# Side-chain changes in an antibody Fv against a HicA family toxin

The site posed a problem of mixed chemistry: acidic and basic side chains lay close together, among aliphatic residues and exposed backbone. The target was a HicA family addiction module toxin from Caldithrix sp. RBG_13_44_9. All structures and binding outcomes here were predicted by computer, not measured.

Target: MSGRATIDLKVVRKKLRKLGFEEFKGAKHEKWKHPDGRIVMLSRGNQDVGPTLLKSICSQAIIDVHTFLKT

Starting Fv: VH: QVQLQESGGGLVQPRGSLKLSCAASGFDFSNSFMNWVRQAPGKGLEWVARISAKNQNYATYYADSVRDRFTISRDDSQSMLYLQMNNLKTEDTGIYYCVRLDVSGAFDYWGQGTTLTVSS VL: DIQLTQSPSSLAVSAGEKVTMNCKSSQNLSYSKHGNNFIAWYRQKPGQSPKLLIYWASERYSGVPDRFTGSGSGTDFTLTISSVQAEDLAVYYCKQITLNPTFGGGTKLEIK

A model of the two together, with the target as the first chain:
């Protein structure tokens, strides 16, 4: 895996669902909640997720980037 | 190489207080949810408390049996987890485990435990 | 709170035999659209801390031998040990995955 990949936001959403997150409705910002209390906030402004945003998403999901990408 | 080491257990009278500690190493502590789980002598496992990671604003959660008596806290600079226990009851007696939450939501690493005895 | 009821409470078998134990949940644990069942299984050998065996009902944790298999969905879950070894003498616990996790009462496995 090269270090500067981008990923479609739709793929990020699918991976979050596989990990057990569900979208929480009603907020201005896209919020994903896990039954164990983890919360991931997504920006609605980007279609592609670059390395910096991907790192932030994985930190919130409490998963390393390599494991997330292989999910 | 993940290590969790509890300490601070002992013998305490009812209504007493005690603070447990857990030293963590071998992983990114500040980005991990941490838990305390206890086990009364000869009995099953009971989850006690959870504290979330820094990026989740250190939210805390408690079992009903310990709410308002126990306080979970952490010091990320020292990689330490704590459990302050007040107004102790005999039913709080047991082994207390420091436990890490895995990405799956399961408990993947457990310390060896520290023993609390609450006896009059 | 979600209650988990494990059965049997104890059993004894000979080495090499197949063992099945059950965990029943008071609530459906399949609350992801992808069908994940939010339950885990732990083994606690005498005098030791619990160790994770199975997560999401059927996924083997890293390093767990193939003889351990998790199955079930919804409210009924099973841990199977296909050929029991002497080191499998332990108490086995199921646990549901939420902000207020609860454990089953355990199944004690003895080896004759």
């Amino acid at each position: 895996m090269s270090g500067r990949a981008t990923i479609d936001l739709k793929v990020v959403r699918k991976k979050l669902r596989k990990l057990g997150f569900e979208e929480f409705k009603g907020a201005k910002h896209e919020k994903w909640k896990h039954p164990d209390g983890r919360i991931v906030m997504l920006s609605r402004g980007n279609q592609d997720v670059g390395p910096t945003l991907l790192k932030s998403i994985c930190s919130q999901a409490i998963i390393d980037v390599h494991t997330f990408l292989k999910t | 190489q993940v290590q969790l080491q509890e300490s601070g257990g002992g013998l305490v009278q009812p209504r007493g207080s005690l603070k447990l500690s857990c030293a963590a190493s071998g992983f990114d502590f500040s980005n991990s949810f941490m838990n305390w789980v206890r086990q009364a002598p000869g009995k099953g496992l009971e989850w006690v408390a959870r504290i979330s990671a820094k990026n989740q604003n250190y939210a805390t959660y408690y079992a009903d049996s310990v709410r308002d008596r126990f306080t979970i806290s952490r010091d990320d600079s020292q990689s330490m987890l704590y459990l302050q226990m007040n107004n102790l009851k005999t039913e709080d007696t047991g082994i207390y485990y420091c436990v890490r939450l895995d990405v799956s939501g399961a408990f993947d690493y457990w310390g060896q435990g520290t023993t609390l005895t609450v006896s009059s | 709170d979600i209650q988990l009821t494990q059965s049997p409470s104890s059993l004894a078998v000979s080495a090499g035999e197949k063992v099945t134990m059950n965990c029943k949940s008071s609530q459906n644990l399949s609350y992801s659209k992808h069908g994940n069942n939010f339950i885990a299984w732990y083994r606690q050998k005498p005098g030791q801390s619990p160790k994770l065996l199975i997560y999401w009902a059927s996924e083997r944790y890293s390093g767990v031998p193939d003889r351990f298999t998790g199955s079930g969905s919804g409210t009924d879950f099973t841990l199977t040990i296909s050929s029991v070894q002497a080191e499998d003498l332990a108490v086995y616990y199921c646990k549901q995955i939420t902000l207020n996790p609860t454990f089953g009462g355990g199944t004690k496995l003895e080896i004759k």

Binder residues are marked HC (heavy chain) or LC (light chain), and unmarked residues belong to the target. Numbering runs sequentially along each chain. Each step altered the best design so far, called the parent.

## Step 1: HC G105→D + LC T98→Q

HC G105 in CDR-H3 grazed D36 and R38, and LC T98 in CDR-L3 grazed P35 and D36. The binder with these changes was predicted to underperform the parent and was dropped. No reliable pose emerged, leaving the cause unresolved.

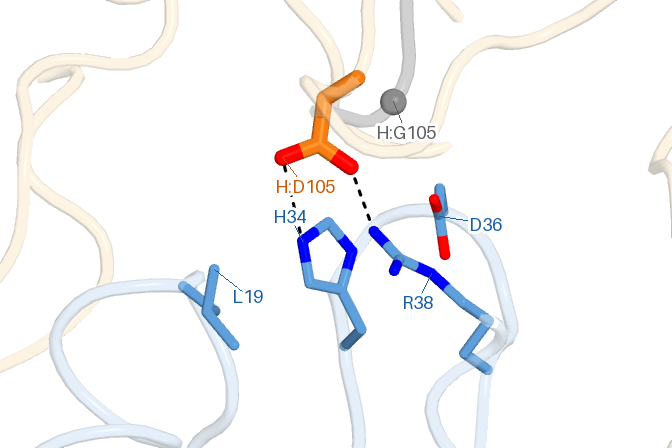
HC G105→D near target L19, H34, D36 and R38, with old side chains gray, new ones orange and target residues blue. Each close-up shows one of several predicted models, with close polar atoms joined by dashes; some don't hold up in repeat predictions, and the text doesn't count them.

## Step 2: HC Q56→G + LC T98→G

HC Q56 in CDR-H2 hydrogen-bonded to the backbone of I39 and Q60, while LC T98 made only marginal contact. Predicted binding went down, and the parent stayed. Glycine cannot form those side-chain bonds, but the pose was too uncertain to blame either change.

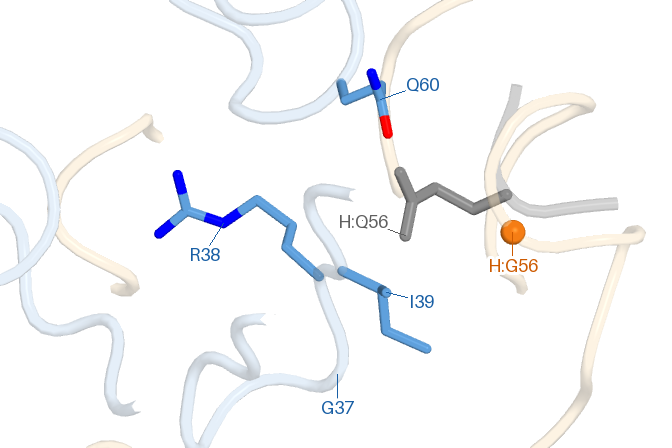
HC Q56→G with target G37, R38, I39 and Q60.

## Step 3: LC S32→G + LC H34→Y

In CDR-L1, LC S32 brushed R17 and E22, and LC H34 rested against R17. This variant outperformed the parent in predicted binding and replaced it. LC Y34 covered both R17 and K18, while LC G32 only brushed E22 and LC N36 lost its bond to the K18 backbone. The larger ring may have suited these long basic side chains, although neither change was tested alone.

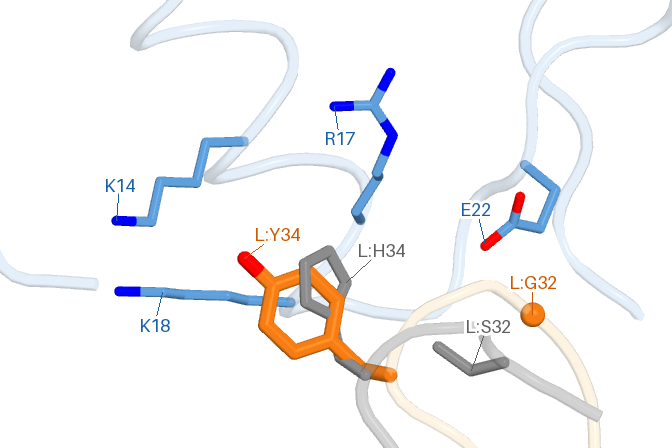
LC H34→Y and LC S32→G with target K14, R17, K18 and E22.

## Step 4: HC S32→A

HC S32 in CDR-H1 had no lasting target contact. The change left predicted affinity about the same and was not adopted. Alanine made no steady contact either, suggesting that the hydroxyl mattered little.

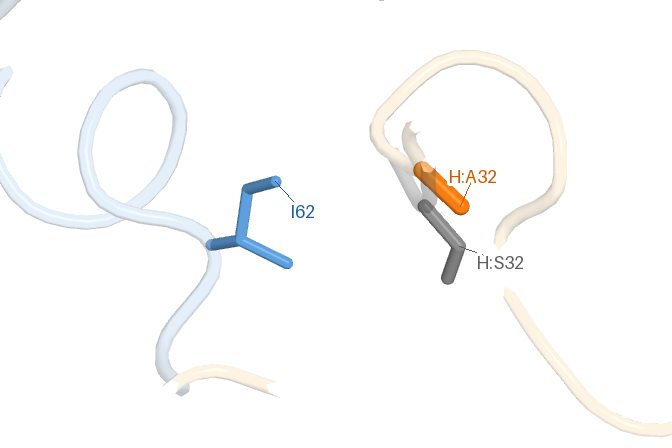
HC S32→A with target I62.

## Step 5: HC L101→K + HC V103→I

In CDR-H3, HC L101 lay against D36, and HC V103 touched I63 while its backbone bonded to R38. This binder was predicted to underperform the parent and was discarded. HC I103 kept the valine's contacts. HC K101 formed a salt bridge with D36 but approached the like-charged R38, and HC R50 lost its bond to the D36 backbone. Those costs may have outweighed the bridge.

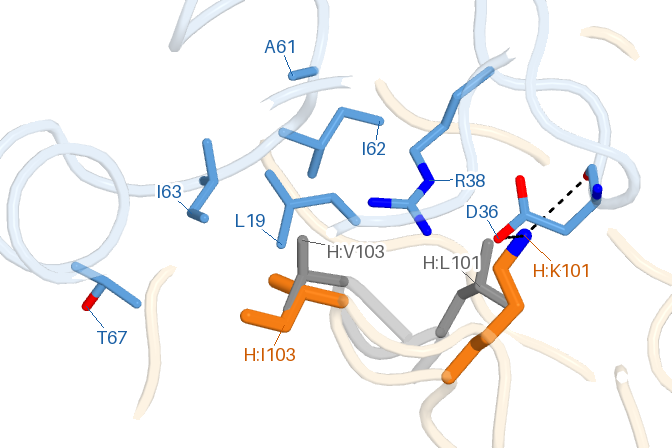
HC V103→I and HC L101→K with target L19, D36, R38, A61, I62, I63 and T67.

## Step 6: HC L101→Y

Here the leucine against D36 was replaced alone. Predicted binding fell, so the leucine stayed. HC Y101 hydrogen-bonded to D36 and leaned on R38, and LC N36 regained its K18 bond. These contacts did not explain the decline, though the position may favor a smaller, nonpolar side chain.

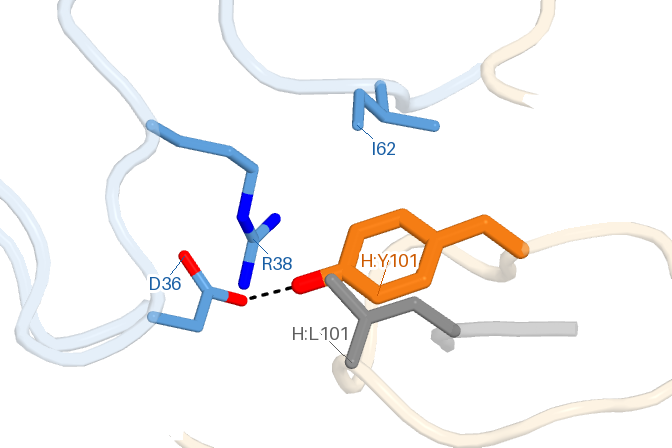
HC L101→Y with target D36, R38 and I62.

## Step 7: HC N31→T + HC N55→G

HC N31 in CDR-H1 and HC N55 in CDR-H2 both hydrogen-bonded to S59, and the latter also touched Q60. The variant underperformed the parent in modelled binding and was set aside. Removing both amides may have loosened the hold on this helix, but no dependable pose was available to show it.

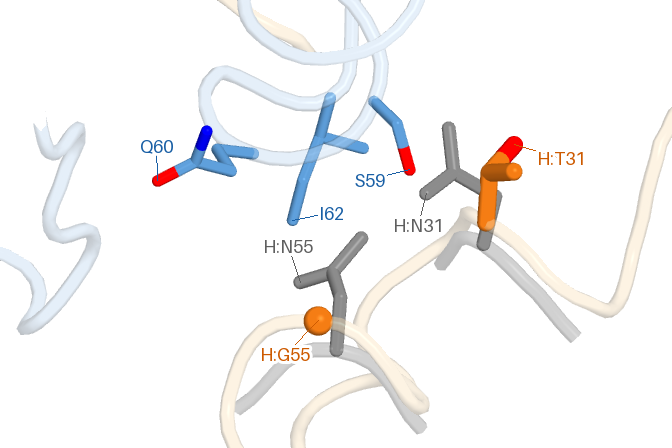
HC N31→T and HC N55→G with target S59, Q60 and I62.

## Step 8: HC V103→Y

HC V103 contacted I63 and bonded to R38 through its backbone. The change greatly improved predicted affinity and was carried forward. HC Y103 retained that bond and spanned L19, I63 and T67, probably covering a largely nonpolar patch that valine and isoleucine were too short to fill. CDR-L1 contacts also shifted, with LC Y34 reaching K14 and LC N36 bonding to K18 again.

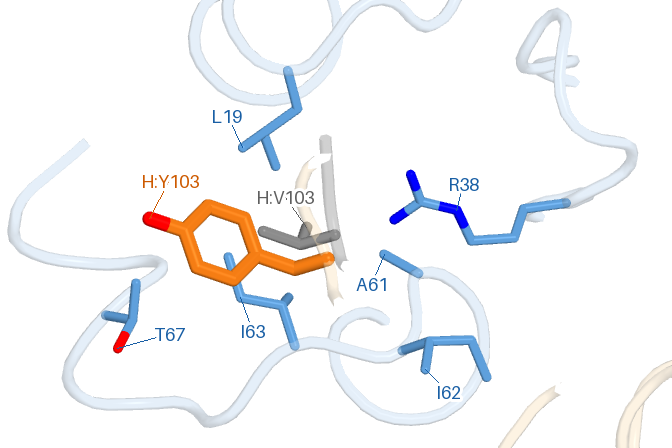
HC V103→Y with target L19, R38, A61, I62, I63 and T67.

## Step 9: HC R50→K + HC G105→D

HC R50 in CDR-H2 bonded to the D36 backbone, and HC G105 skimmed D36 and R38. This binder was predicted to fall far short of the parent and was rejected. HC K50 preserved the bond. HC D105 bonded to H34 and formed a salt bridge with R38, but pressed against D36, while LC L99 lost its packing on D36 and G37. Repulsion between the carboxylates was a plausible cause, though not isolated.

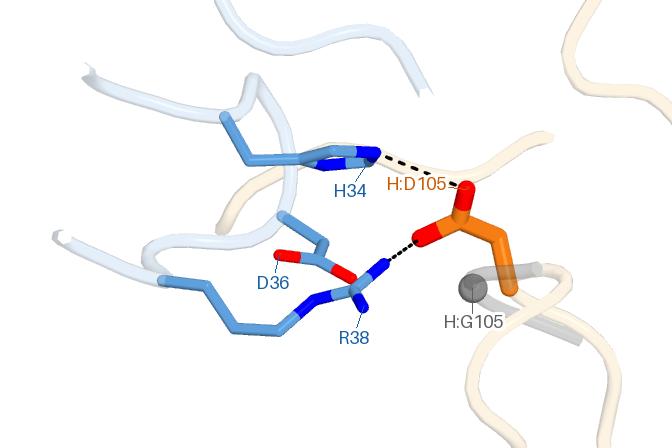
HC G105→D with target H34, D36 and R38.

## Step 10: HC F33→D + HC L101→Y + LC Y31→F + LC F38→V

HC F33 in CDR-H1 covered G37, R38 and I62, and HC L101 met D36. In CDR-L1, LC Y31 grazed E22 and P35, and LC F38 covered G20, H34 and P35. Predicted binding dropped sharply, and the parent stood. HC D33 touched only I62 and LC V38 hardly reached the target, although LC F31 packed against P35 and HC Y101 bonded to D36. Lost aromatic packing probably added to the cost of HC Y101, already unfavorable alone.

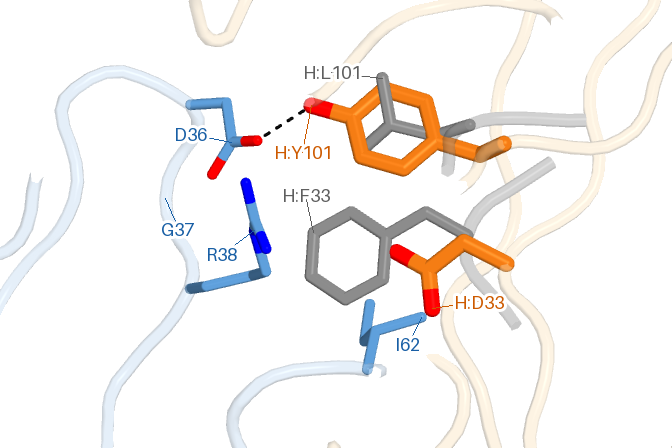
HC F33→D and HC L101→Y with target D36, G37, R38 and I62.

## Step 11: HC F33→L + LC Y34→F

HC F33 lay over G37, R38 and I62, and LC Y34 over K14, R17 and K18. The variant roughly matched the parent in predicted binding and was not kept. HC L33 held R38 and I62, and LC F34 kept all the tyrosine's partners. Nonpolar bulk apparently sufficed at both positions.

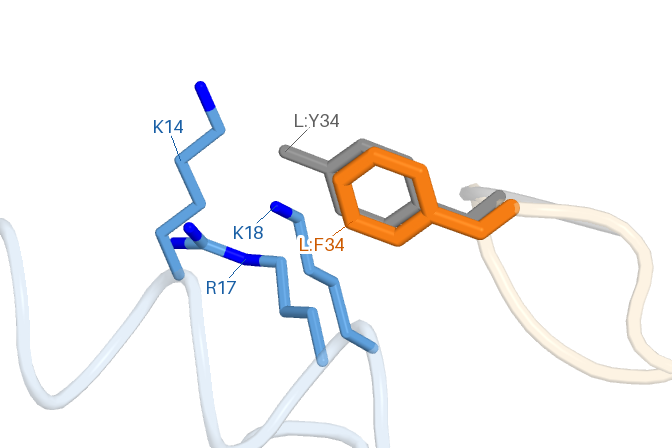
LC Y34→F with target K14, R17 and K18.

## Step 12: HC G105→S + LC I97→G

HC G105 lay just within reach of D36 and R38, as did LC I97, in CDR-L3, of H34, P35 and D36. Together the changes improved predicted affinity, giving a new parent. HC S105 packed against D36 and hydrogen-bonded to it, while LC G97 only grazed it. A neutral hydroxyl likely suited this spot better than aspartate had, but the LC change may also have contributed.

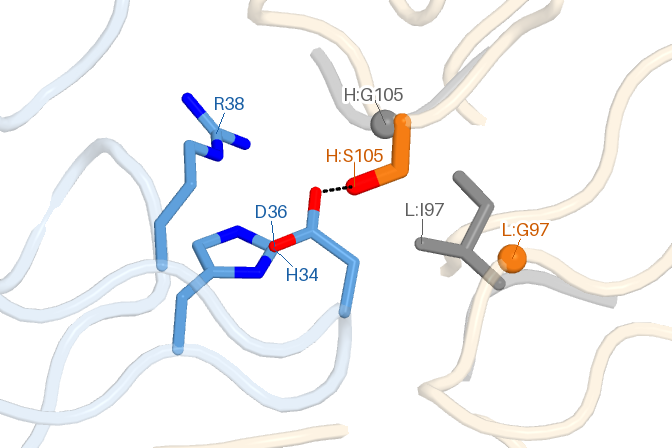
HC G105→S and LC I97→G with target H34, D36 and R38.

## Step 13: HC F33→Y + LC L99→V

HC F33 contacted G37, R38 and I62. LC L99 in CDR-L3 touched D36 and shared a backbone hydrogen bond with P35. This binder was predicted to be about level with the parent, which was retained. HC Y33 held R38 and I62, and LC V99 kept the backbone bond and added G37. Gains elsewhere, including an HC S105 bond to R38, may have offset lost bonds to S59 and Q60.

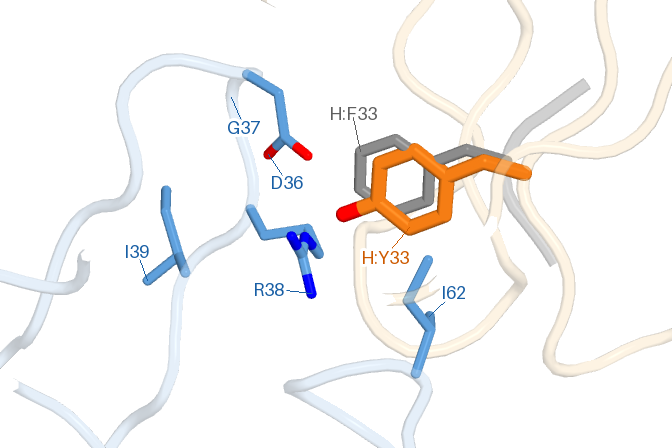
HC F33→Y with target D36, G37, R38, I39 and I62.

## Step 14: HC N55→L + LC Y31→W

HC N55 bonded to S59 and touched Q60, and LC Y31 rested on P35. Predicted binding was essentially flat, and neither change was kept. LC W31 stayed on P35. HC L55 packed against I39 and Q60, perhaps compensating for the lost S59 bond and for the loss of HC Q56's bonds to the target backbone.

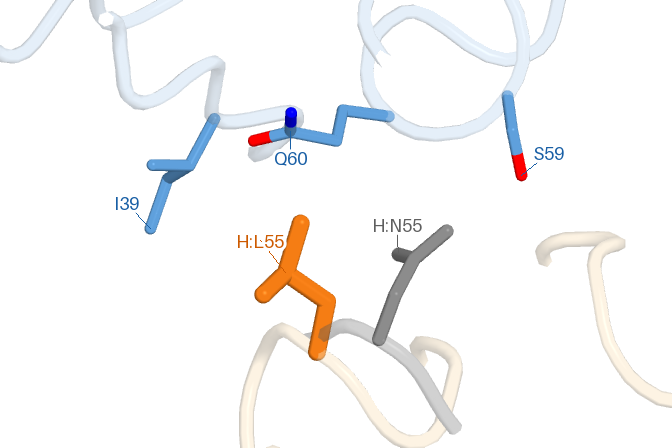
HC N55→L with target I39, S59 and Q60.

## Step 15: HC Y103→R + HC S105→G + LC Y34→V + LC L99→F

HC Y103 spanned L19, I63 and T67, HC S105 bonded to D36, LC Y34 covered R17 and K18, and LC L99 met P35 and D36. The variant greatly underperformed the parent in predicted binding and was discarded. HC R103 lost L19 and T67, HC G105 lost the D36 bond, and LC V34 lost K18, while LC F99 preserved the leucine's contacts. The combined losses probably explained the decline.

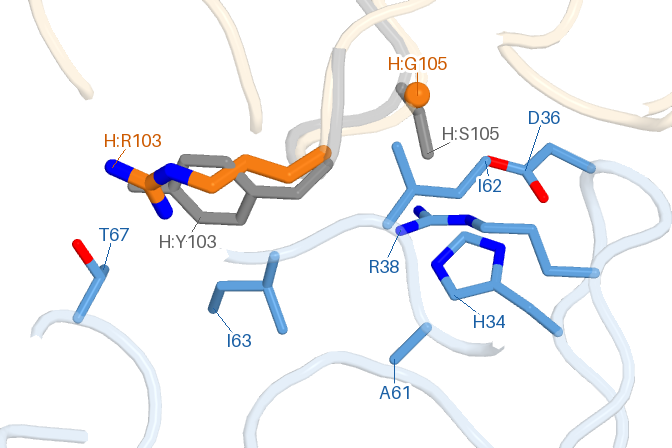
HC Y103→R and HC S105→G with target H34, D36, R38, A61, I62, I63 and T67.

## Step 16: HC F33→K + HC D102→S

HC F33 covered G37, R38 and I62, whereas HC D102 in CDR-H3 only skirted R38. The changes severely compromised predicted affinity and were rejected. HC S102 remained peripheral. HC K33 formed a salt bridge with D36 but sat near R38, and HC R50 and HC L101 lost their D36 contacts. As in step 5, a lysine beside R38 may have cost more than it gained.

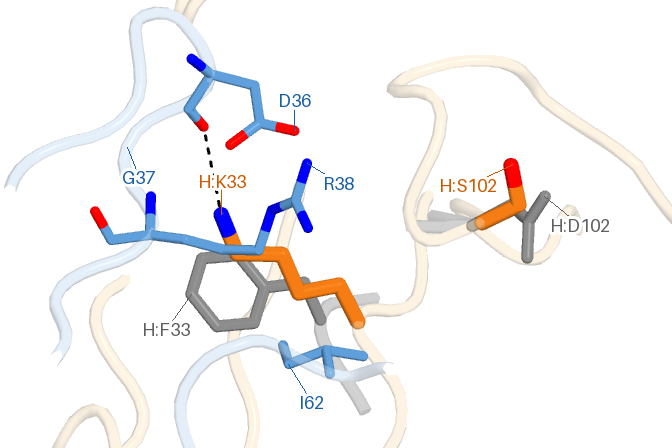
HC F33→K and HC D102→S with target D36, G37, R38 and I62.

## Step 17: HC S32→A + HC S52→D + HC Q56→R + LC N36→L

Neither HC S32 nor HC S52, in CDR-H2, contacted the target steadily. HC Q56 bonded to the backbone of I39 and Q60, and LC N36 in CDR-L1 to that of K18. This binder was predicted to outbind the parent and was adopted. Those bonds disappeared, but HC R56 remained against I39 and LC L36 packed on L19. HC A32 and HC D52 made no steady contact. Elsewhere, HC L101 and HC Y103 reached I62, HC S105 bonded to R38, and HC N31 left S59. Added nonpolar packing may explain the gain, which could not be assigned to any single change.

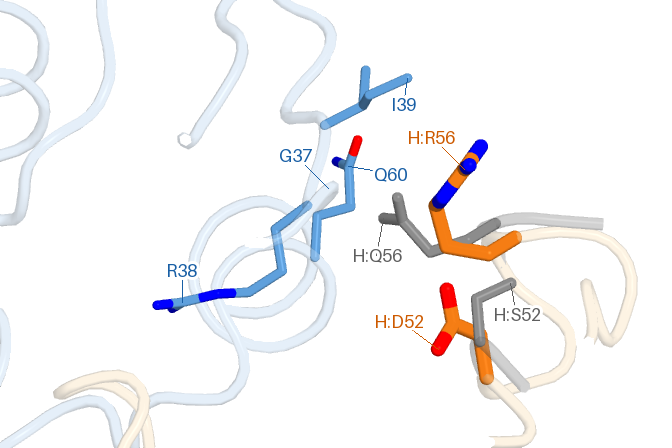
HC Q56→R and HC S52→D with target G37, R38, I39 and Q60.

## The resulting design

The best design combined the changes from steps 3, 8, 12 and 17. It had a confidently modelled interface and was predicted to bind far better than the starting Fv.

Final Fv: VH: QVQLQESGGGLVQPRGSLKLSCAASGFDFSNAFMNWVRQAPGKGLEWVARIDAKNRNYATYYADSVRDRFTISRDDSQSMLYLQMNNLKTEDTGIYYCVRLDYSSAFDYWGQGTTLTVSS VL: DIQLTQSPSSLAVSAGEKVTMNCKSSQNLSYGKYGLNFIAWYRQKPGQSPKLLIYWASERYSGVPDRFTGSGSGTDFTLTISSVQAEDLAVYYCKQGTLNPTFGGGTKLEIK

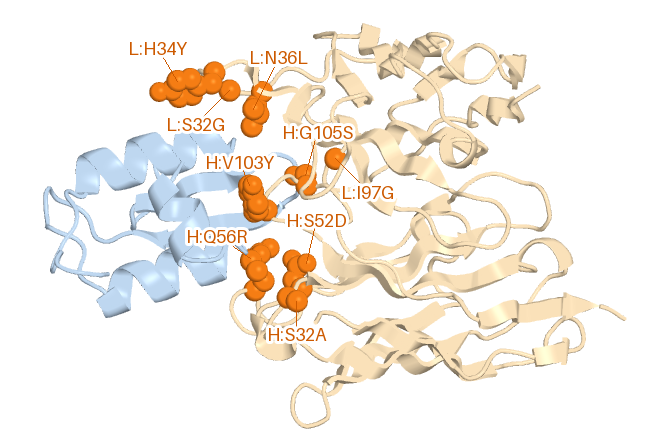
The final complex, with the target pale blue, the binder pale orange and side chains differing from the start as orange spheres.

## What the predictions favored at this site

The clearest preference was for tyrosine at HC 103, covering L19, I62, I63 and T67. Around it, the predictions favored leucine at HC 101, an aromatic residue or leucine at HC 33, and a six-membered ring at LC 34 against R17 and K18. The final interface also placed LC Y31 and LC F38 on P35, and LC L36 and LC W56 on L19.

The D36 and R38 pair was best served by a small, neutral hydroxyl at HC 105, alongside bonds from HC R50 to the D36 backbone, from the HC 103 backbone to R38, and between the LC 99 and P35 backbones. Hydrogen bonds to S59 and Q60 appeared replaceable when packing remained.

The predictions argued against aspartate at HC 105, either charge at HC 33, lysine or tyrosine at HC 101, and glycine at HC 55 or HC 56, although most of these were tested only in combination. Every design that formed a new salt bridge to D36 or R38 also brought like charges together and lost predicted affinity.